A binder at this site has to cover exposed hydrophobic side chains while accommodating the charges around them. The target, a DUF3291 domain-containing protein from Bacteroidota, presents helices on which aromatic and aliphatic residues lie among acids and lysines.

Target sequence: MPRLAQFNIIKLIDELDSPTIKEFKDFLAPVNLLAEDSPGFIWRLKDETGTDATAIETPYEDPLIFVNMSVWKDYASLADYTYQTVHSYFLKSRKKWASKMAGHTAVMWYIEEGHIPSLAEAKDKLDVLNSKGSGPEAFSMTDVYHVDGSKLKS

Starting minibinder, 90 residues: MSKPEKILEKLKEDMLKTLKMLSKVKEPTEEDREKIEKQFEKVMKKVRYVKENPEKYDEDPRDFVEFMLNMIITKMDKLGLDYIYKKYFN

This is the structural model for those sequences.
Amino acid sequence: MPRLAQFNIIKLIDELDSPTIKEFKDFLAPVNLLAEDSPGFIWRLKDETGTDATAIETPYEDPLIFVNMSVWKDYASLADYTYQTVHSYFLKSRKKWASKMAGHTAVMWYIEEGHIPSLAEAKDKLDVLNSKGSGPEAFSMTDVYHVDGSKLKS
Amino acid sequence: MSKPEKILEKLKEDMLKTLKMLSKVKEPTEEDREKIEKQFEKVMKKVRYVKENPEKYDEDPRDFVEFMLNMIITKMDKLGLDYIYKKYFN
């Protein structure tokens, strides 16, 4: 059964260790625990500490761009987790920590069971979304596709 | 670091520890319930301080604290531990 990968980027307004960004950093551990404890969770990107992915070398030259990635059983599982975090302080508060970026900052795509996507693969998928828009190959959170290539209702 | 900031930082640590404790449990034993209850008491004492003293912080921490608290409460509900938090809410 194919699995759903999700990748997102954020451009922080300051370096990770700055006081302004401390709340963002503090927020990552509980959000990641929520993901791991959610039905349908399979895997997430994390550094050697296991808490978050902020120490991971990214495919982006800008040192203020940070990445996150996870793999889920299906869209319904990811959507349930997202609903818990979207209804929350996190998305309301990201204006405090994040610069505006052109284009999409989050992408989803299907992978074979057991496959763990690389950051290069993820960046390519986000580039497809930004150049071609949502489709069966790569799609946004607002324009979701089934594994068979047909469109899901949001 | 000021007293309000130290209390907020300790609250964040206590809330994360509580979430970790709850994540490790599927069917709580009596020992689990006692440990969670004591840990949650520490959390709620500091939540009370923060909610009663929002003006002592440069940025109002109440939305962040409420988010974390809702995560804890949701996990407690799923484990049948609602009796632990209900005594703190009307």

The binder's helices 1 and 3 face a patch that includes target F27, P30, L33, L34 and Y89, bordered by target K22, E23, D26 and D37. All structures are computed, and effects on binding are inferred from those models rather than measured. Mutations are always in the binder, and each variant is compared with its parent, the best design so far.

## Variant 1: K20N and K75R

Binder K20 in helix 1 rests against target L33, and K75 in helix 3 forms a salt bridge with target D37. What do K20N and K75R do together?

Prediction: The pair comes out behind and is dropped. No reliable bound arrangement emerges, so neither mutation can be singled out.

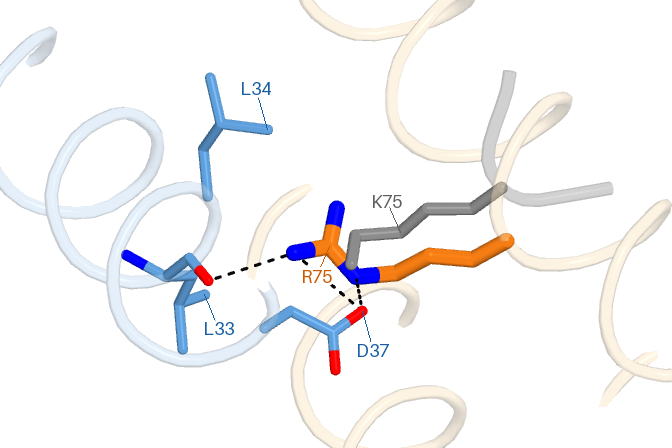
K75R near target L33, L34 and D37, with the old side chain gray, the new one orange and target residues blue. Each close-up shows one of several predicted models, with close polar atoms joined by dashes; the text goes by what most predictions agree on, which may be fewer bonds.

## Variant 2: L16M and F67W

L16 in helix 1 touches target A29 and P30, while F67 in helix 3 meets target F27, V31, S88 and Y89. How do L16M and F67W fare?

Prediction: They are predicted to boost binding, and both carry forward. M16 keeps leucine's partners. W67 trades target S88 for P30 and hydrogen-bonds to the backbone of target T85. Binder K12 gains packing against target D26, while binder L19 leaves target P30. The indole's broad face and NH donor plausibly help, though the two mutations are not separated here.

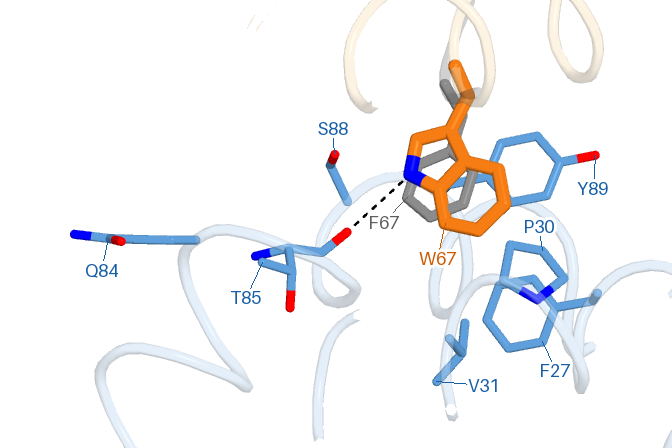
F67W among target F27, P30, V31, T85 and Y89.

## Variant 3: E59D

Loop residue E59 lies near the like charge of target E23. What follows from shortening it with E59D?

Prediction: The variant comes out about level, and the parent stays. D59 has no consistent target contact, suggesting that this position contributes little.

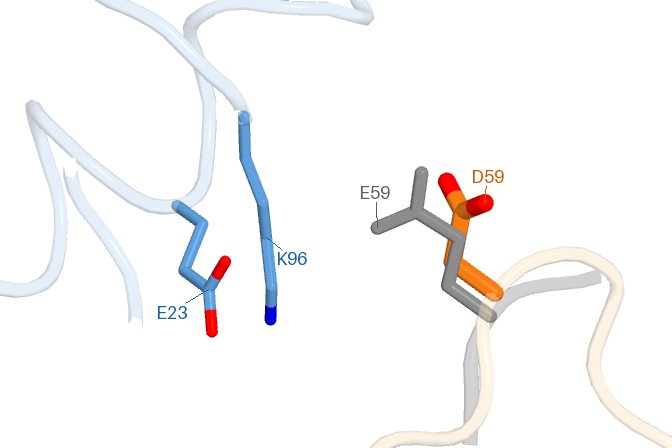
E59D with target E23 and K96.

## Variant 4: S23N

S23 in helix 1 only grazes target L33 and D37. Does the larger amide of S23N matter?

Prediction: It is predicted to be tolerated, with no clear gain, and is not kept. N23 reaches target D37, and binder K20 gains contact with target L33, but these additions apparently count for little.

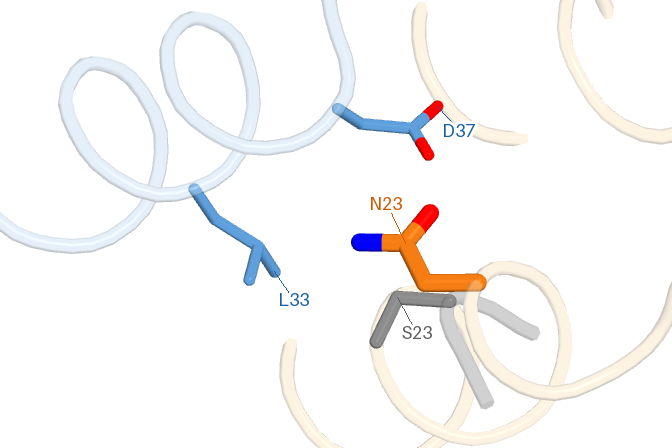
S23N beside target L33 and D37.

## Variant 5: F64D

F64 in helix 3 lies against target D26, F27 and Y89. What is the effect of F64D?

Prediction: Binding is predicted to diminish, so F64 stays. The modelled complex is uncertain, but aspartate probably sacrifices aromatic packing while bringing a negative charge near target D26.

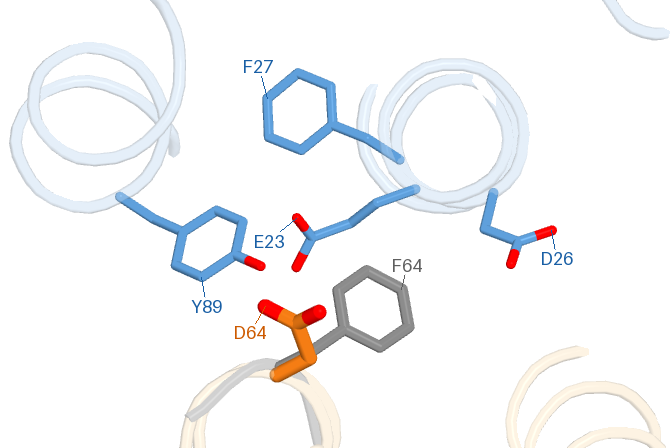
F64D overlaid on the parent's pose, with target E23, D26, F27 and Y89.

## Variant 6: M16Q

M16 in helix 1 covers target A29 and P30. How does M16Q, similar in length but polar, compare?

Prediction: It comes out far behind and is discarded. With no dependable placement on the target, the reason is an inference: alanine and proline side chains offer an amide no hydrogen bonds to replace those with water.

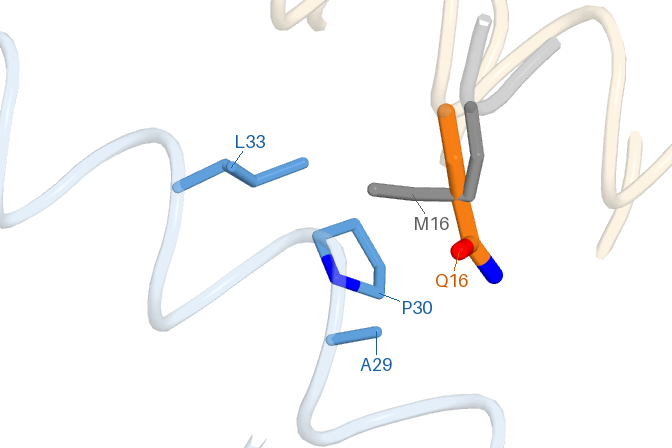
M16Q next to target A29, P30 and L33.

## Variant 7: K12R and F64I

K12 in helix 1 packs and forms a salt bridge with target D26, close to target K22. Binder F64 touches target D26, F27 and Y89. What happens with K12R and F64I?

Prediction: The combination is predicted to be severely damaging, and the parent stands. Its contacts cannot be assigned with confidence. Charge and hydrophobic character are preserved, so altered shape at either position may be responsible.

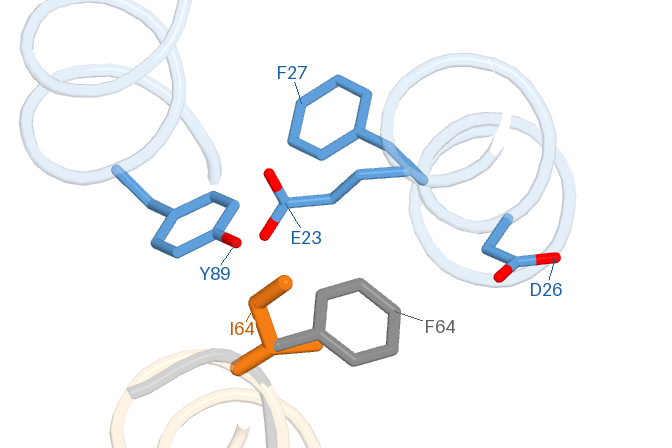
F64I superimposed on the parent's pose, with target E23, D26, F27 and Y89.

## Variant 8: M16R

M16R puts a long, charged side chain where methionine meets target A29 and P30. How does the complex respond?

Prediction: Modelled binding diminishes sharply, and M16 remains. No trustworthy pose is found. As with glutamine, the likely difficulty is a polar group pressed against a nonpolar surface.

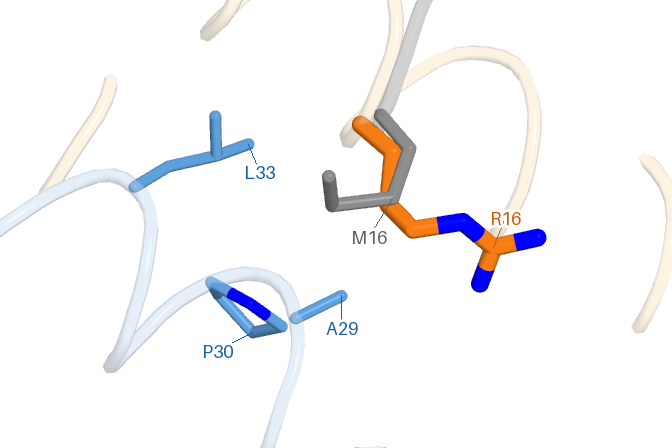
M16R facing target A29, P30 and L33.

## Variant 9: M71Q

M71 in helix 3 contacts target P30 and L34. What does an amide do here, in M71Q?

Prediction: This variant comes out far ahead and becomes the parent. Q71 keeps target L34 and releases P30, while binder W67 now also reaches L34. Glutamine may let the tryptophan settle more fully, although the contacts do not explain so large a gain.

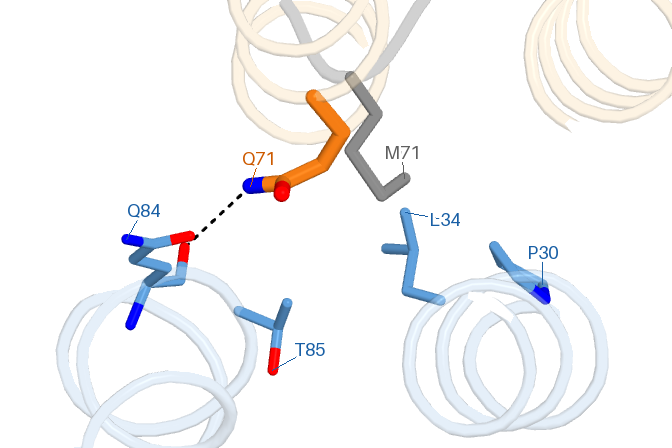
M71Q with target P30, L34, Q84 and T85.

## Variant 10: E9L and F64I

E9 in helix 1 forms a salt bridge with target K22, near the like charge of target D26. Binder F64 now touches target E23, D26, F27 and Y89. What comes of E9L with F64I?

Prediction: Together they are predicted to diminish binding greatly, and neither is kept. L9 finds no stable partner, and I64 only brushes the residues that phenylalanine covered. Both the lost ion pair and the thinner packing could contribute.

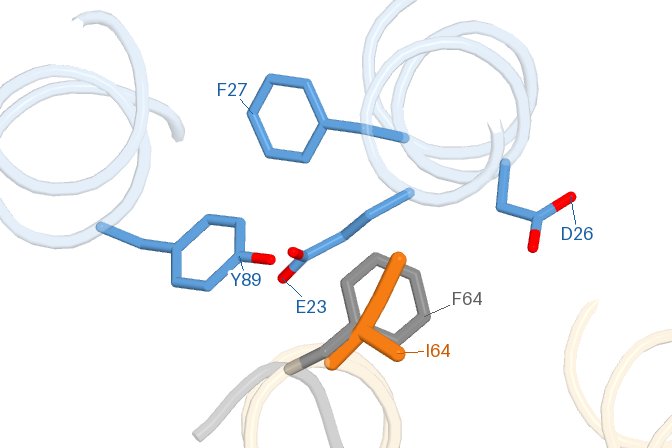
F64I near target E23, D26, F27 and Y89.

## Variant 11: D63W

D63 in helix 3 leans on target Y89. How does a large aromatic fare there, in D63W?

Prediction: The mutation is predicted to be damaging and is set aside. W63 touches target S88, Y89 and K92, but binder F64 loses its contact with Y89. The new ring may be displacing a more useful interaction.

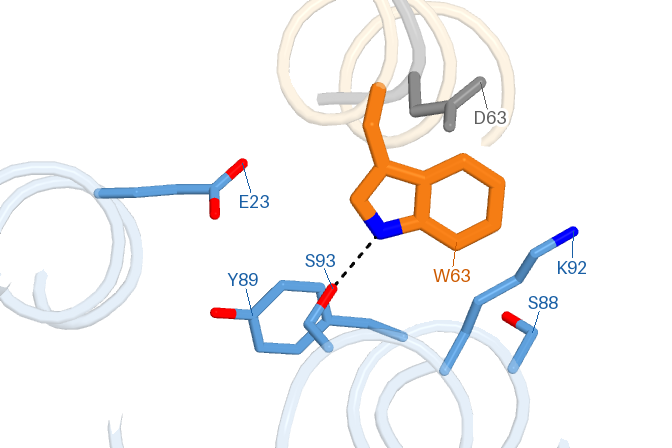
D63W with target S88, Y89 and K92.

## Variant 12: Q71L

Q71 in helix 3 sits against target L34. What if Q71L pairs leucine with leucine?

Prediction: The variant falls far behind, so Q71 is retained. L71 still touches target L34, but binder W67 no longer does. Methionine showed the same pattern, supporting the idea that position 71 acts partly through its neighbour.

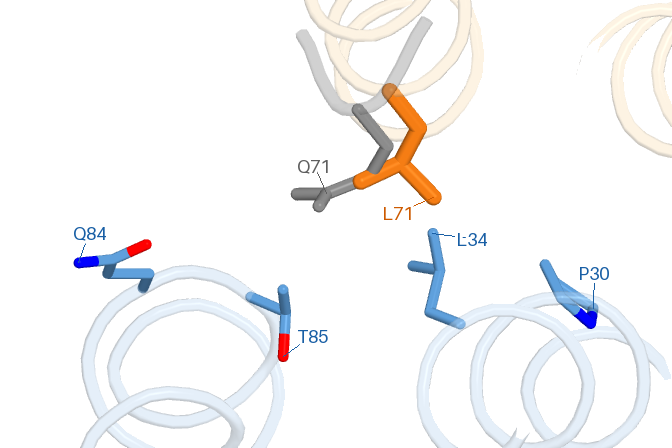
Q71L beside target P30, L34, Q84 and T85.

## Variant 13: W67F and Q71F

W67 spans target F27, P30, V31, L34, T85 and Y89 and hydrogen-bonds to the T85 backbone, while binder Q71 touches L34. What results from W67F and Q71F in helix 3?

Prediction: A large loss of binding is predicted, and the parent is unchanged. F67 meets target F27, S88 and Y89 without the hydrogen bond, and F71 meets target P30 and L34. Binder D63 and F64 both lose target Y89. Packing seems disturbed along the helix, and either mutation could be the cause.

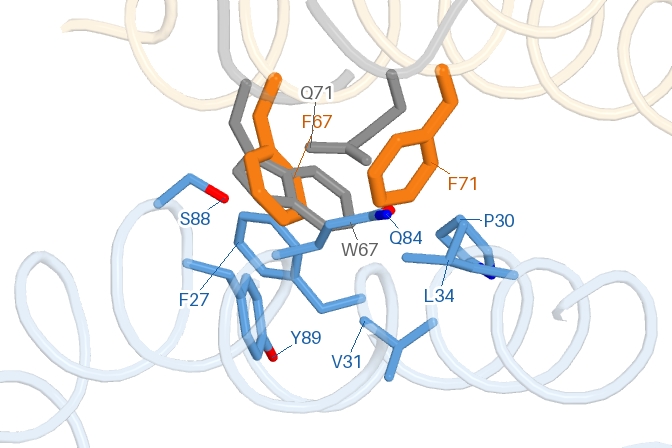
W67F and Q71F among target F27, P30, L34, S88 and Y89.

## Variant 14: E9A

E9 in helix 1 is attracted to target K22 but lies near acidic target D26. Which way does E9A tip the balance?

Prediction: Alanine comes out behind, and E9 stays. A9 makes no lasting contact, suggesting that the salt bridge outweighs the nearby repulsion.

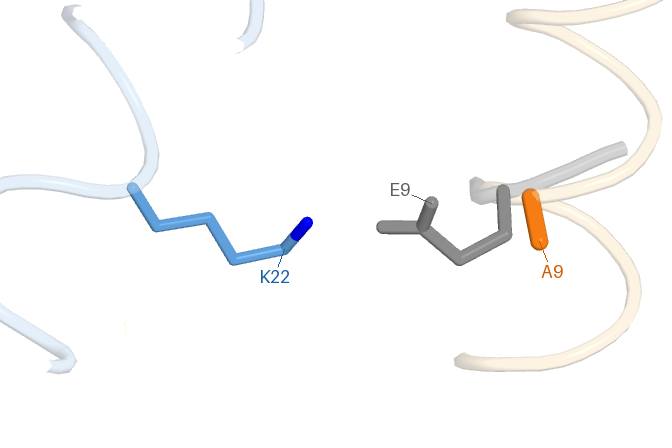
E9A opposite target K22.

## Variant 15: S23V

S23 in helix 1 still makes only glancing contact with target L33 and D37. What does the branched side chain of S23V change?

Prediction: It is predicted to be advantageous and is kept. V23 packs against both target residues. Asparagine engaged only D37, so nonpolar contact with L33 may be the difference.

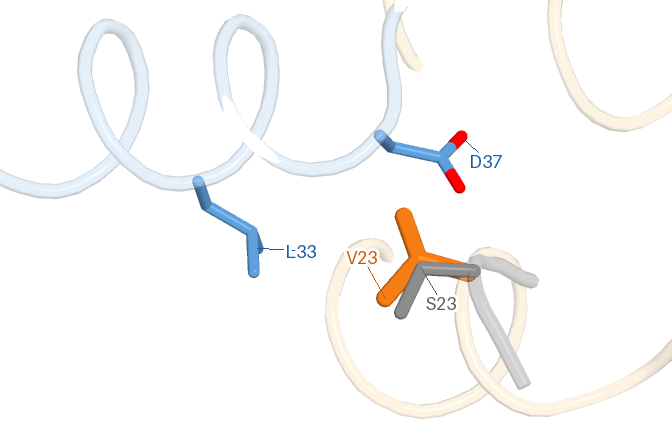
S23V with target L33 and D37.

## What the target wants

The best design carries L16M, S23V, F67W and M71Q. It comes out far ahead of the start in the prediction, with a confidently modelled interface.

Final sequence: MSKPEKILEKLKEDMMKTLKMLVKVKEPTEEDREKIEKQFEKVMKKVRYVKENPEKYDEDPRDFVEWMLNQIITKMDKLGLDYIYKKYFN

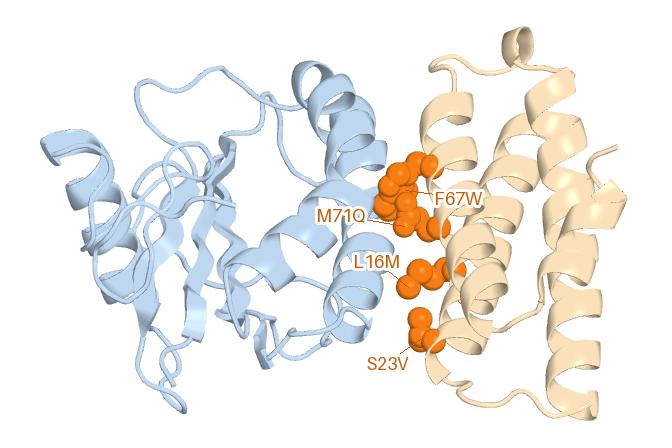
The final complex, with the target pale blue, the binder pale orange and side chains that differ from the start as orange spheres.

The predictions favor an aromatic centre on binder helix 3. F64 lies against target F27 and Y89, and W67 spans the hydrophobic patch while hydrogen-bonding to the backbone of target T85. At binder position 71, glutamine is strongly preferred to methionine or leucine. On helix 1, they favor nonpolar side chains: M16 over target A29, P30 and L33, and V23 against target L33 and D37.

Around this centre, binder E9, K12, D63 and K75 pair with target K22, D26, K92 and D37, respectively, although only E9 and D63 were mutated alone.

The models argue against polar or charged residues at binder position 16, replacing the ring at 64, removing the acid at 9, and tryptophan at 63. Added hydrophobic bulk appears unhelpful wherever it costs F64 or W67 their own contacts.